# Fitting a nanobody to ECU09_1695

Target, the microsporidian protein ECU09_1695 (possibly one domain): MLPESVSNLYKDLRSVACRFKSPAFGSYFLGKVEDDFKDIKLKSCDGKDERAIERYLEEQGKLLDVLKRQTDIYNMFYDDSSWI

Starting nanobody: QVQLQESGGGLVQPGGSLRLSCAASGFTSTVIAMSWVRQAPGEGREWVSYIIARNGRKYYADSVKGRFTIARDNVKNTLYLLMDSLKSDDTAVYYCARLVVREDPDYNYTFSFVWGQGTQVTVSS

Predicted structure:
Amino acid sequence: MLPESVSNLYKDLRSVACRFKSPAFGSYFLGKVEDDFKDIKLKSCDGKDERAIERYLEEQGKLLDVLKRQTDIYNMFYDDSSWI
Amino acid sequence: QVQLQESGGGLVQPGGSLRLSCAASGFTSTVIAMSWVRQAPGEGREWVSYIIARNGRKYYADSVKGRFTIARDNVKNTLYLLMDSLKSDDTAVYYCARLVVREDPDYNYTFSFVWGQGTQVTVSS
């Protein structure tokens, strides 16, 4: 069973990725968030490998910070008539 | 590096049809989206259609909905634009473009467009 900290971080990542107005960027980052979550289930043997979990939390926490900034920046200049 | 080459443009009468192709060759970064963009004489670029690489969802500009169809062939690494019911205001140079991403160290993402050279579509009597 994955720790609650992993599940909470995944939920936060998903939430921020879904905020992209651009379908292209949103699809890319949401796909990355989903793939990384599936990967940690496998690599951690469903939460049993504590070192894998720690690496995931550190790396995905950095990604969350990046996505928060990037969604604000990209959404500021996005409109429906532009591709980006 | 990846190179895009469009083909299939030409002269056609109003109401006619054309199929544009965009062949991709070379190494590519991760592809986010594949698209068609057009530029009429004396005007800026206007996006026409794109496909999201991950999920295949297709988007169209209002001016072409119902008349144009975007499609891809992953085996041939080729993007298509099927154009039906062509009008004179569809006259333009049509470019294919890819939005690609490279992840650099420290979670820095570099997004860029790779453009083809364009193919001329002319719709006139």

The site combines a helical face, including target F25, Y28, F29 and L63, with a terminal loop bearing target W83 and I84. All three nanobody binding loops, CDR1 to CDR3, take part. Numbering is sequential along each chain, and residues belong to the nanobody unless marked as the target's.

All structures and outcomes here are computed, not measured. Each variant is built on and compared with the working design, the best so far, which only a favorable variant replaces.

## The helical face

What does V101M do in CDR3? It is computed to be unfavorable. V101 rests against target Y28, while the variant cannot be placed reliably. A long, flexible methionine may fit less well than a compact, branched side chain.

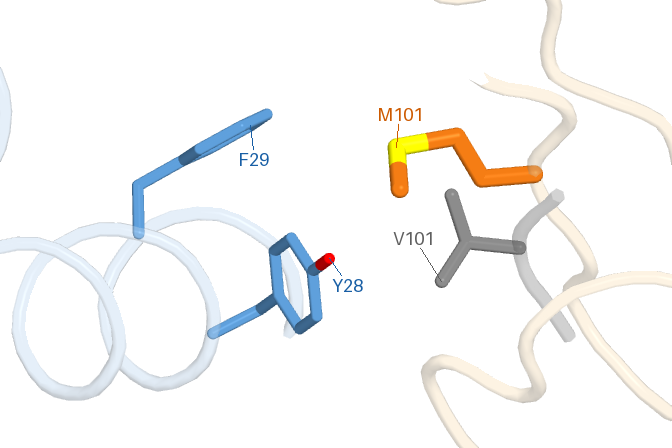
V101M beside target Y28 and F29, with the old side chain gray, the new one orange and target residues blue. These views use one predicted model apiece and draw its polar contacts as dashes; the text counts only contacts that most of the models share.

How does I32W+Y107K fare? This pair is computed to be strongly unfavorable. I32 in CDR1 contacts target A24 and Y28, and Y107 in CDR3 contacts target E59 and K62. The variant has no dependable pose, so crowding by tryptophan and loss of the tyrosine ring remain only possible explanations.

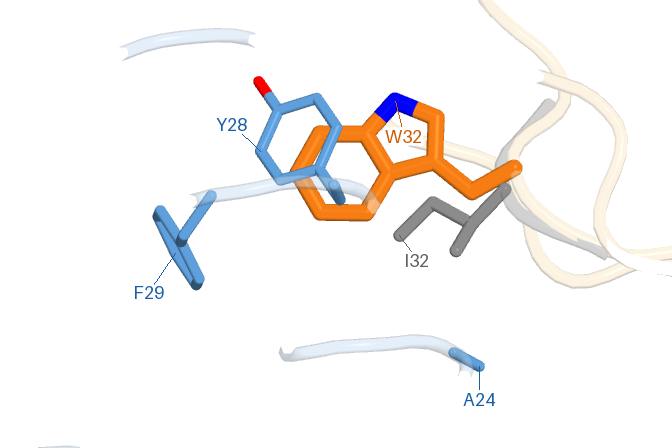
I32W laid onto the earlier design's pose, near target A24, Y28 and F29.

What about R54I+Y107V? The result is computed to be strongly unfavorable, and the binding arrangement becomes uncertain. R54 in CDR2 lies against target G31 and forms a salt bridge with target D35. Isoleucine cannot pair charges and valine lacks tyrosine's reach, so either could be costly.

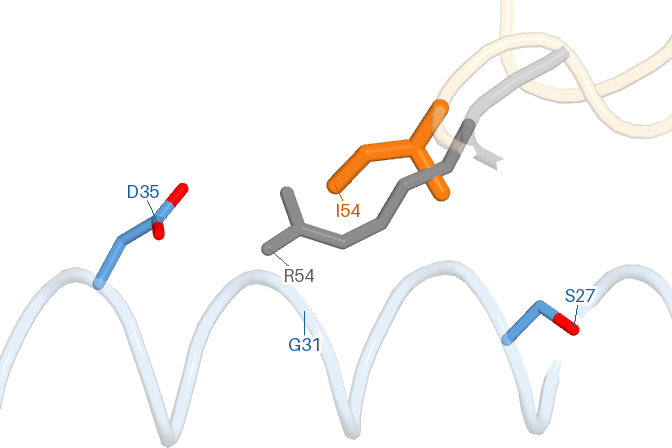
R54I near target S27, G31 and D35.

## The terminal loop and neighboring helices

What follows from N55D+F113I? It is computed to be favorable and becomes the working design. Position 55 in CDR2 only grazes target S27, before and after, while I113 in CDR3 keeps phenylalanine's contacts with target W83 and I84. Elsewhere, A97 now meets target W83, and target K32 gains a salt bridge from E103 and packing from Y109. The smaller isoleucine may let the interface settle, but this pair cannot separate the two substitutions.

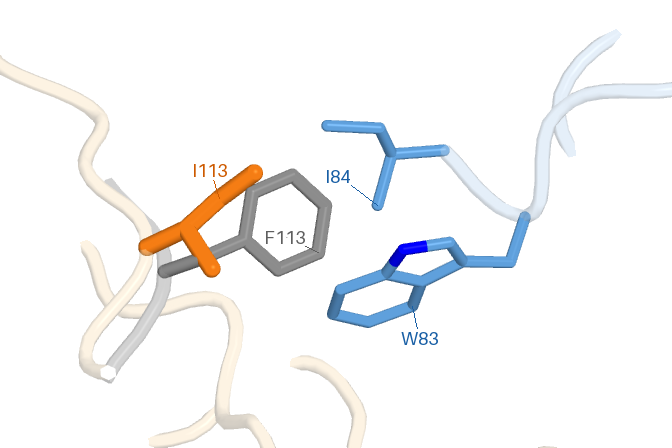
F113I beside target W83 and I84.

How does CDR3 respond to Y109I+F111M? The change is computed to be unfavorable. Y109 spans target Y28, F29, K32 and L63, whereas isoleucine reaches only target F29. M111 retains contact with target F25 and F29. Losing broad aromatic coverage is a plausible cause, though both substitutions may contribute.

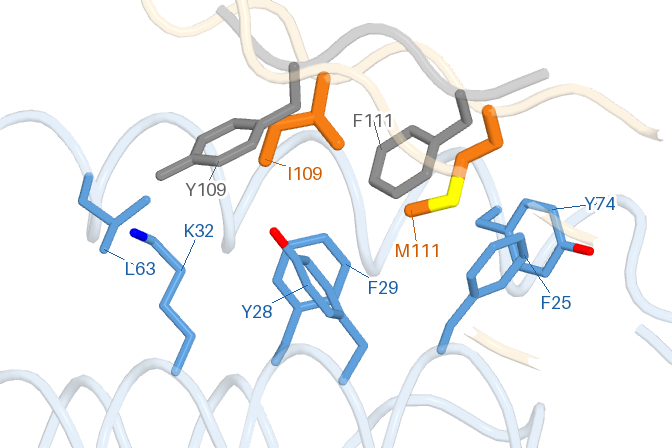
Y109I+F111M among target F25, Y28, F29, K32, L63 and Y74.

What does K58T do in CDR2? It is computed to be neutral and is not kept. Neither lysine nor threonine makes lasting contact with the target.

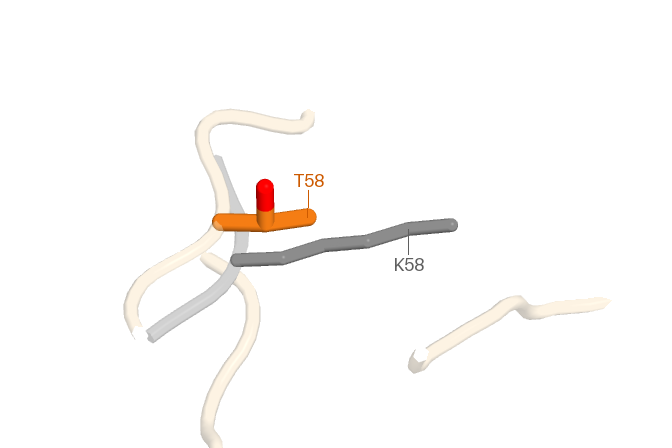
K58T, with no target residue close enough to draw.

And S35L in CDR1? This substitution is computed to be unfavorable. Serine sits against target W83, but leucine meets target I84 instead. A33 and A97 also lose target W83, and framework W47 loses target S82. The added bulk probably displaces the target loop.

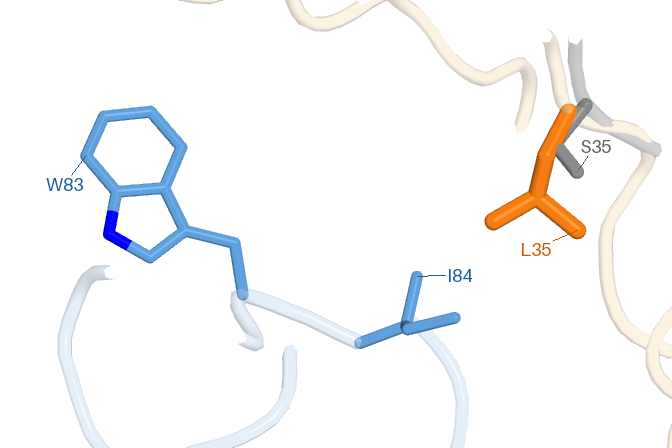
S35L beside target W83 and I84.

## Along the helix from target P23 to D35

What happens with Y50F+R57V in CDR2? The pair is computed to be neutral, so the working design stands. F50 keeps tyrosine's contact with target W83 and adds target P23, suggesting the hydroxyl is dispensable. V57 gives up only arginine's glancing contacts with target P23 and S27.

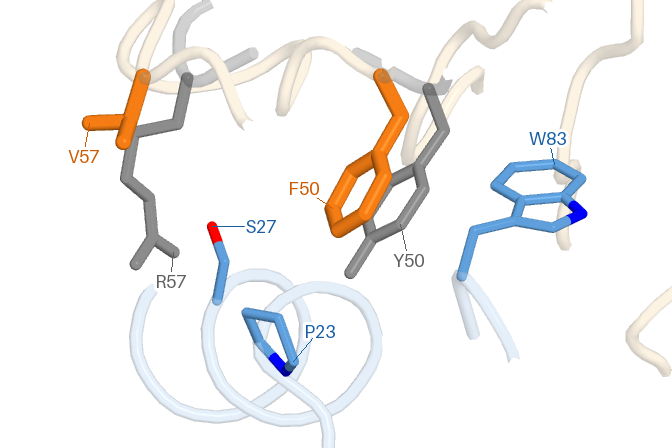
Y50F+R57V near target P23, S27 and W83.

How does V101I compare? It is computed to be neutral and is set aside. Isoleucine still contacts target Y28, and I32 picks up target F25. Unlike methionine, isoleucine shares valine's branching near the backbone, which may be why it is tolerated.

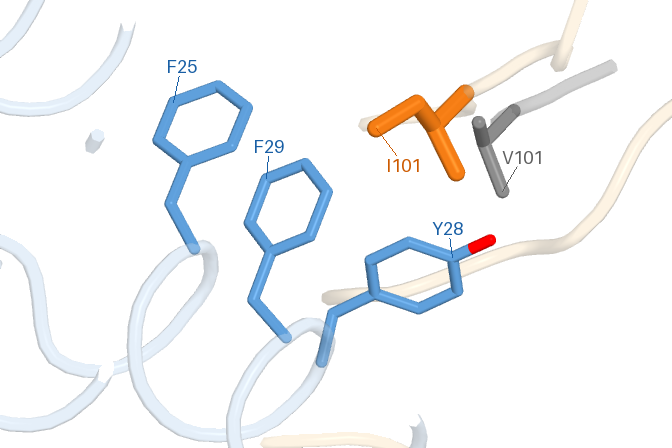
V101I beside target F25, Y28 and F29.

What comes of R54H+R57L? Together they are computed to be unfavorable. H54 stays against target G31 but loses the salt bridge to target D35, and L57 sheds arginine's faint contacts. Y109 also trades target K32 for target V66. Since an earlier variant tolerated replacing R57, the missing charge pair is the likelier cause.

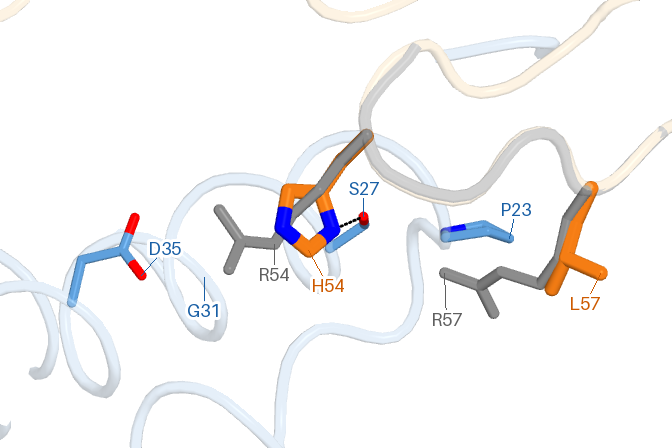
R54H+R57L near target P23, S27, G31 and D35.

Where does A33F+I52F lead? The outcome is computed to be strongly unfavorable. In the working design, A33 in CDR1 touches target W83, and I52 in CDR2 touches target P23 and A24. No reliable complex emerges for the variant, perhaps because two new rings overfill these spaces.

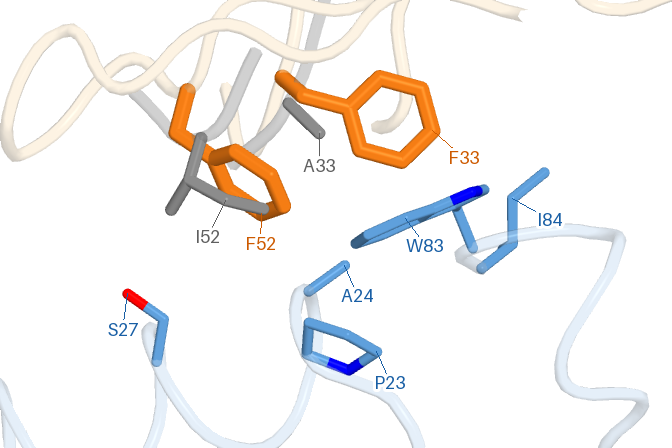
A33F+I52F near target P23, A24, S27, W83 and I84.

What about I52L+K58T? This variant is computed to be favorable, and both substitutions join the working design. L52 meets target P23 and A24 just as isoleucine does, and position 58 still has no stable contact. K58T alone is neutral, which points to leucine's shape, although the contacts do not explain the gain.

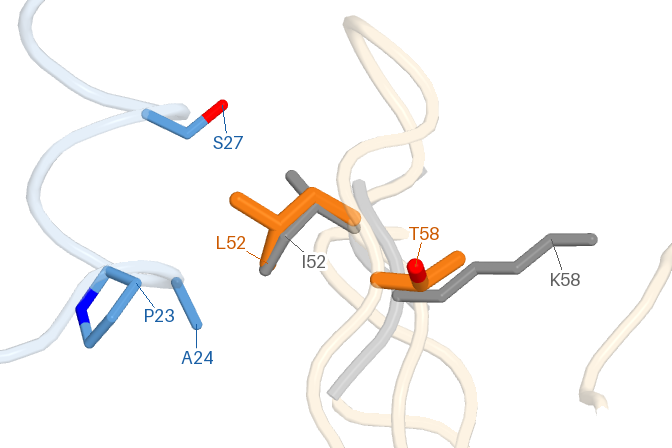
I52L+K58T with target P23, A24 and S27.

What does the reversal D55N do? It is computed to be neutral, and D55 stays. Either residue merely brushes target S27. This suggests that F113I supplies most of the benefit of N55D+F113I.

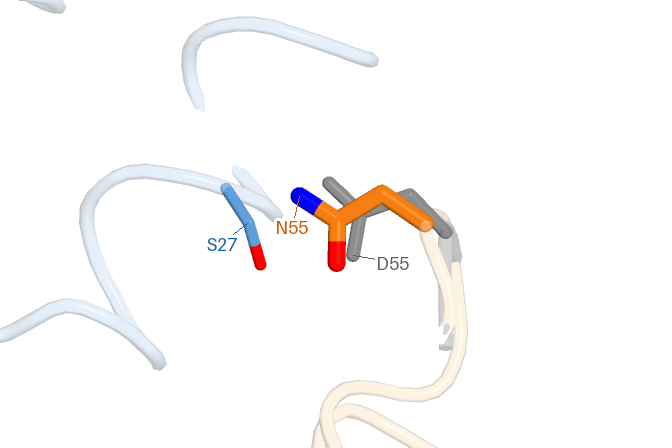
D55N near target S27.

## The target's aromatic patches

How does Y109F+F111P turn out? It is computed to be unfavorable. F109 keeps target F29 but exchanges target Y28, K32 and L63 for target V66 and Q70. P111 holds target F25 and loses target F29. New contacts from T30 to target Y28 and from I32 to target F25 evidently do not compensate. Proline restricts the backbone and may reshape CDR3, but the pair alone cannot establish that.

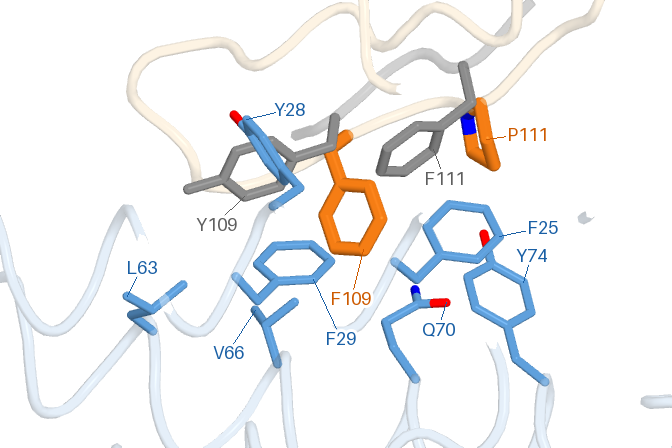
Y109F+F111P among target F25, Y28, F29, L63, V66, Q70 and Y74.

What is the effect of A33D+E103V? The combination is computed to be strongly unfavorable. D33 keeps target W83 and adds target A24, placing a charge in nonpolar surroundings, while V103 in CDR3 loses what is now a weak contact with target K32. I32 gains target F25, but A97 loses target W83, Y109 loses target Y28, and Y107 loses its hydrogen bond to the backbone of target E59. Burying aspartate may be the main penalty.

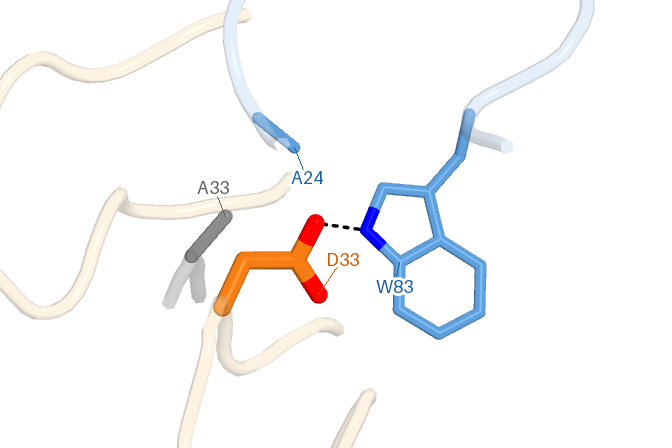
A33D beside target A24 and W83.

And Y59D+Y109Q? These substitutions are computed to be strongly unfavorable, leaving no trustworthy pose. Y59 in CDR2 covers target P23, and Y109 covers target Y28, F29, K32 and L63. Smaller polar side chains probably cannot replace that ring packing.

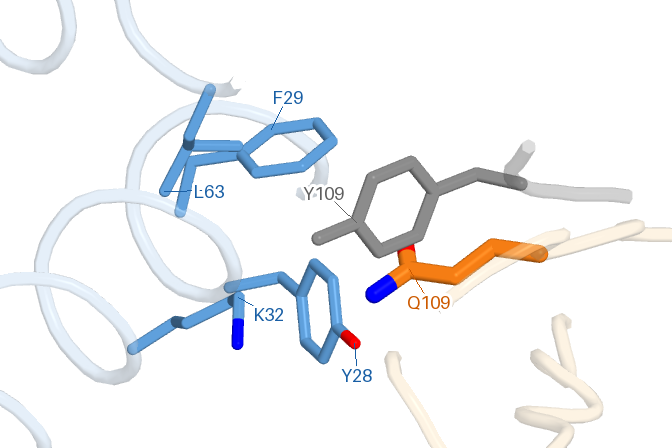
Y109Q laid onto the earlier design's pose, near target Y28, F29, K32 and L63.

What does Y109F do alone? It is computed to be favorable and enters the working design. F109 retains target Y28, F29, K32 and L63 and adds target V66, while Y107 gains target K32 and V66. A ring without the hydroxyl seems to suit this largely nonpolar patch. The result also implicates F111P in the earlier unfavorable pair.

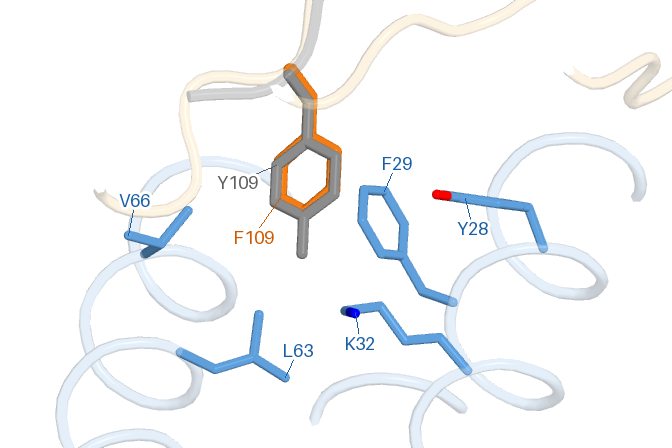
Y109F among target Y28, F29, K32, L63 and V66.

## The whole interface

The best design carries I52L+N55D+K58T+Y109F+F113I and is computed to be strongly favorable relative to the start, with a confidently predicted interface.

Final sequence: QVQLQESGGGLVQPGGSLRLSCAASGFTSTVIAMSWVRQAPGEGREWVSYILARDGRTYYADSVKGRFTIARDNVKNTLYLLMDSLKSDDTAVYYCARLVVREDPDYNFTFSIVWGQGTQVTVSS

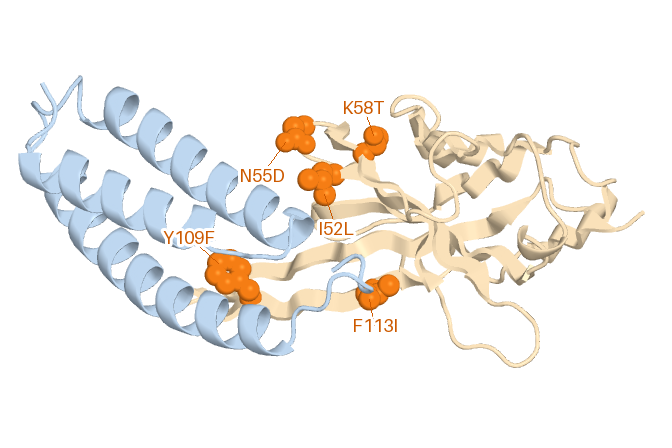
The final complex, with the target pale blue, the nanobody pale orange and side chains that differ from the start as orange spheres.

On the helical face, the predictions favor aromatic CDR3 side chains: phenylalanine at 109 against target Y28, F29, L63 and V66, supported by Y107 and F111. They also favor valine or isoleucine at 101, leucine at 52 against target P23 and A24, and arginine at 54 to pair with target D35.

Around target W83 and I84, they favor small residues at 33 and 35, an aromatic ring at 50 and probably isoleucine at 113, alongside the unchanged W47, A97 and L99. Peripheral positions 55, 57 and 58 appear tolerant.

The predictions argue against bulk at 35, methionine at 101 and proline at 111. Paired substitutions also caution, less conclusively, against larger rings at 32, 33 or 52, a charge at 33, and removing the aromatic rings or the R54 salt bridge.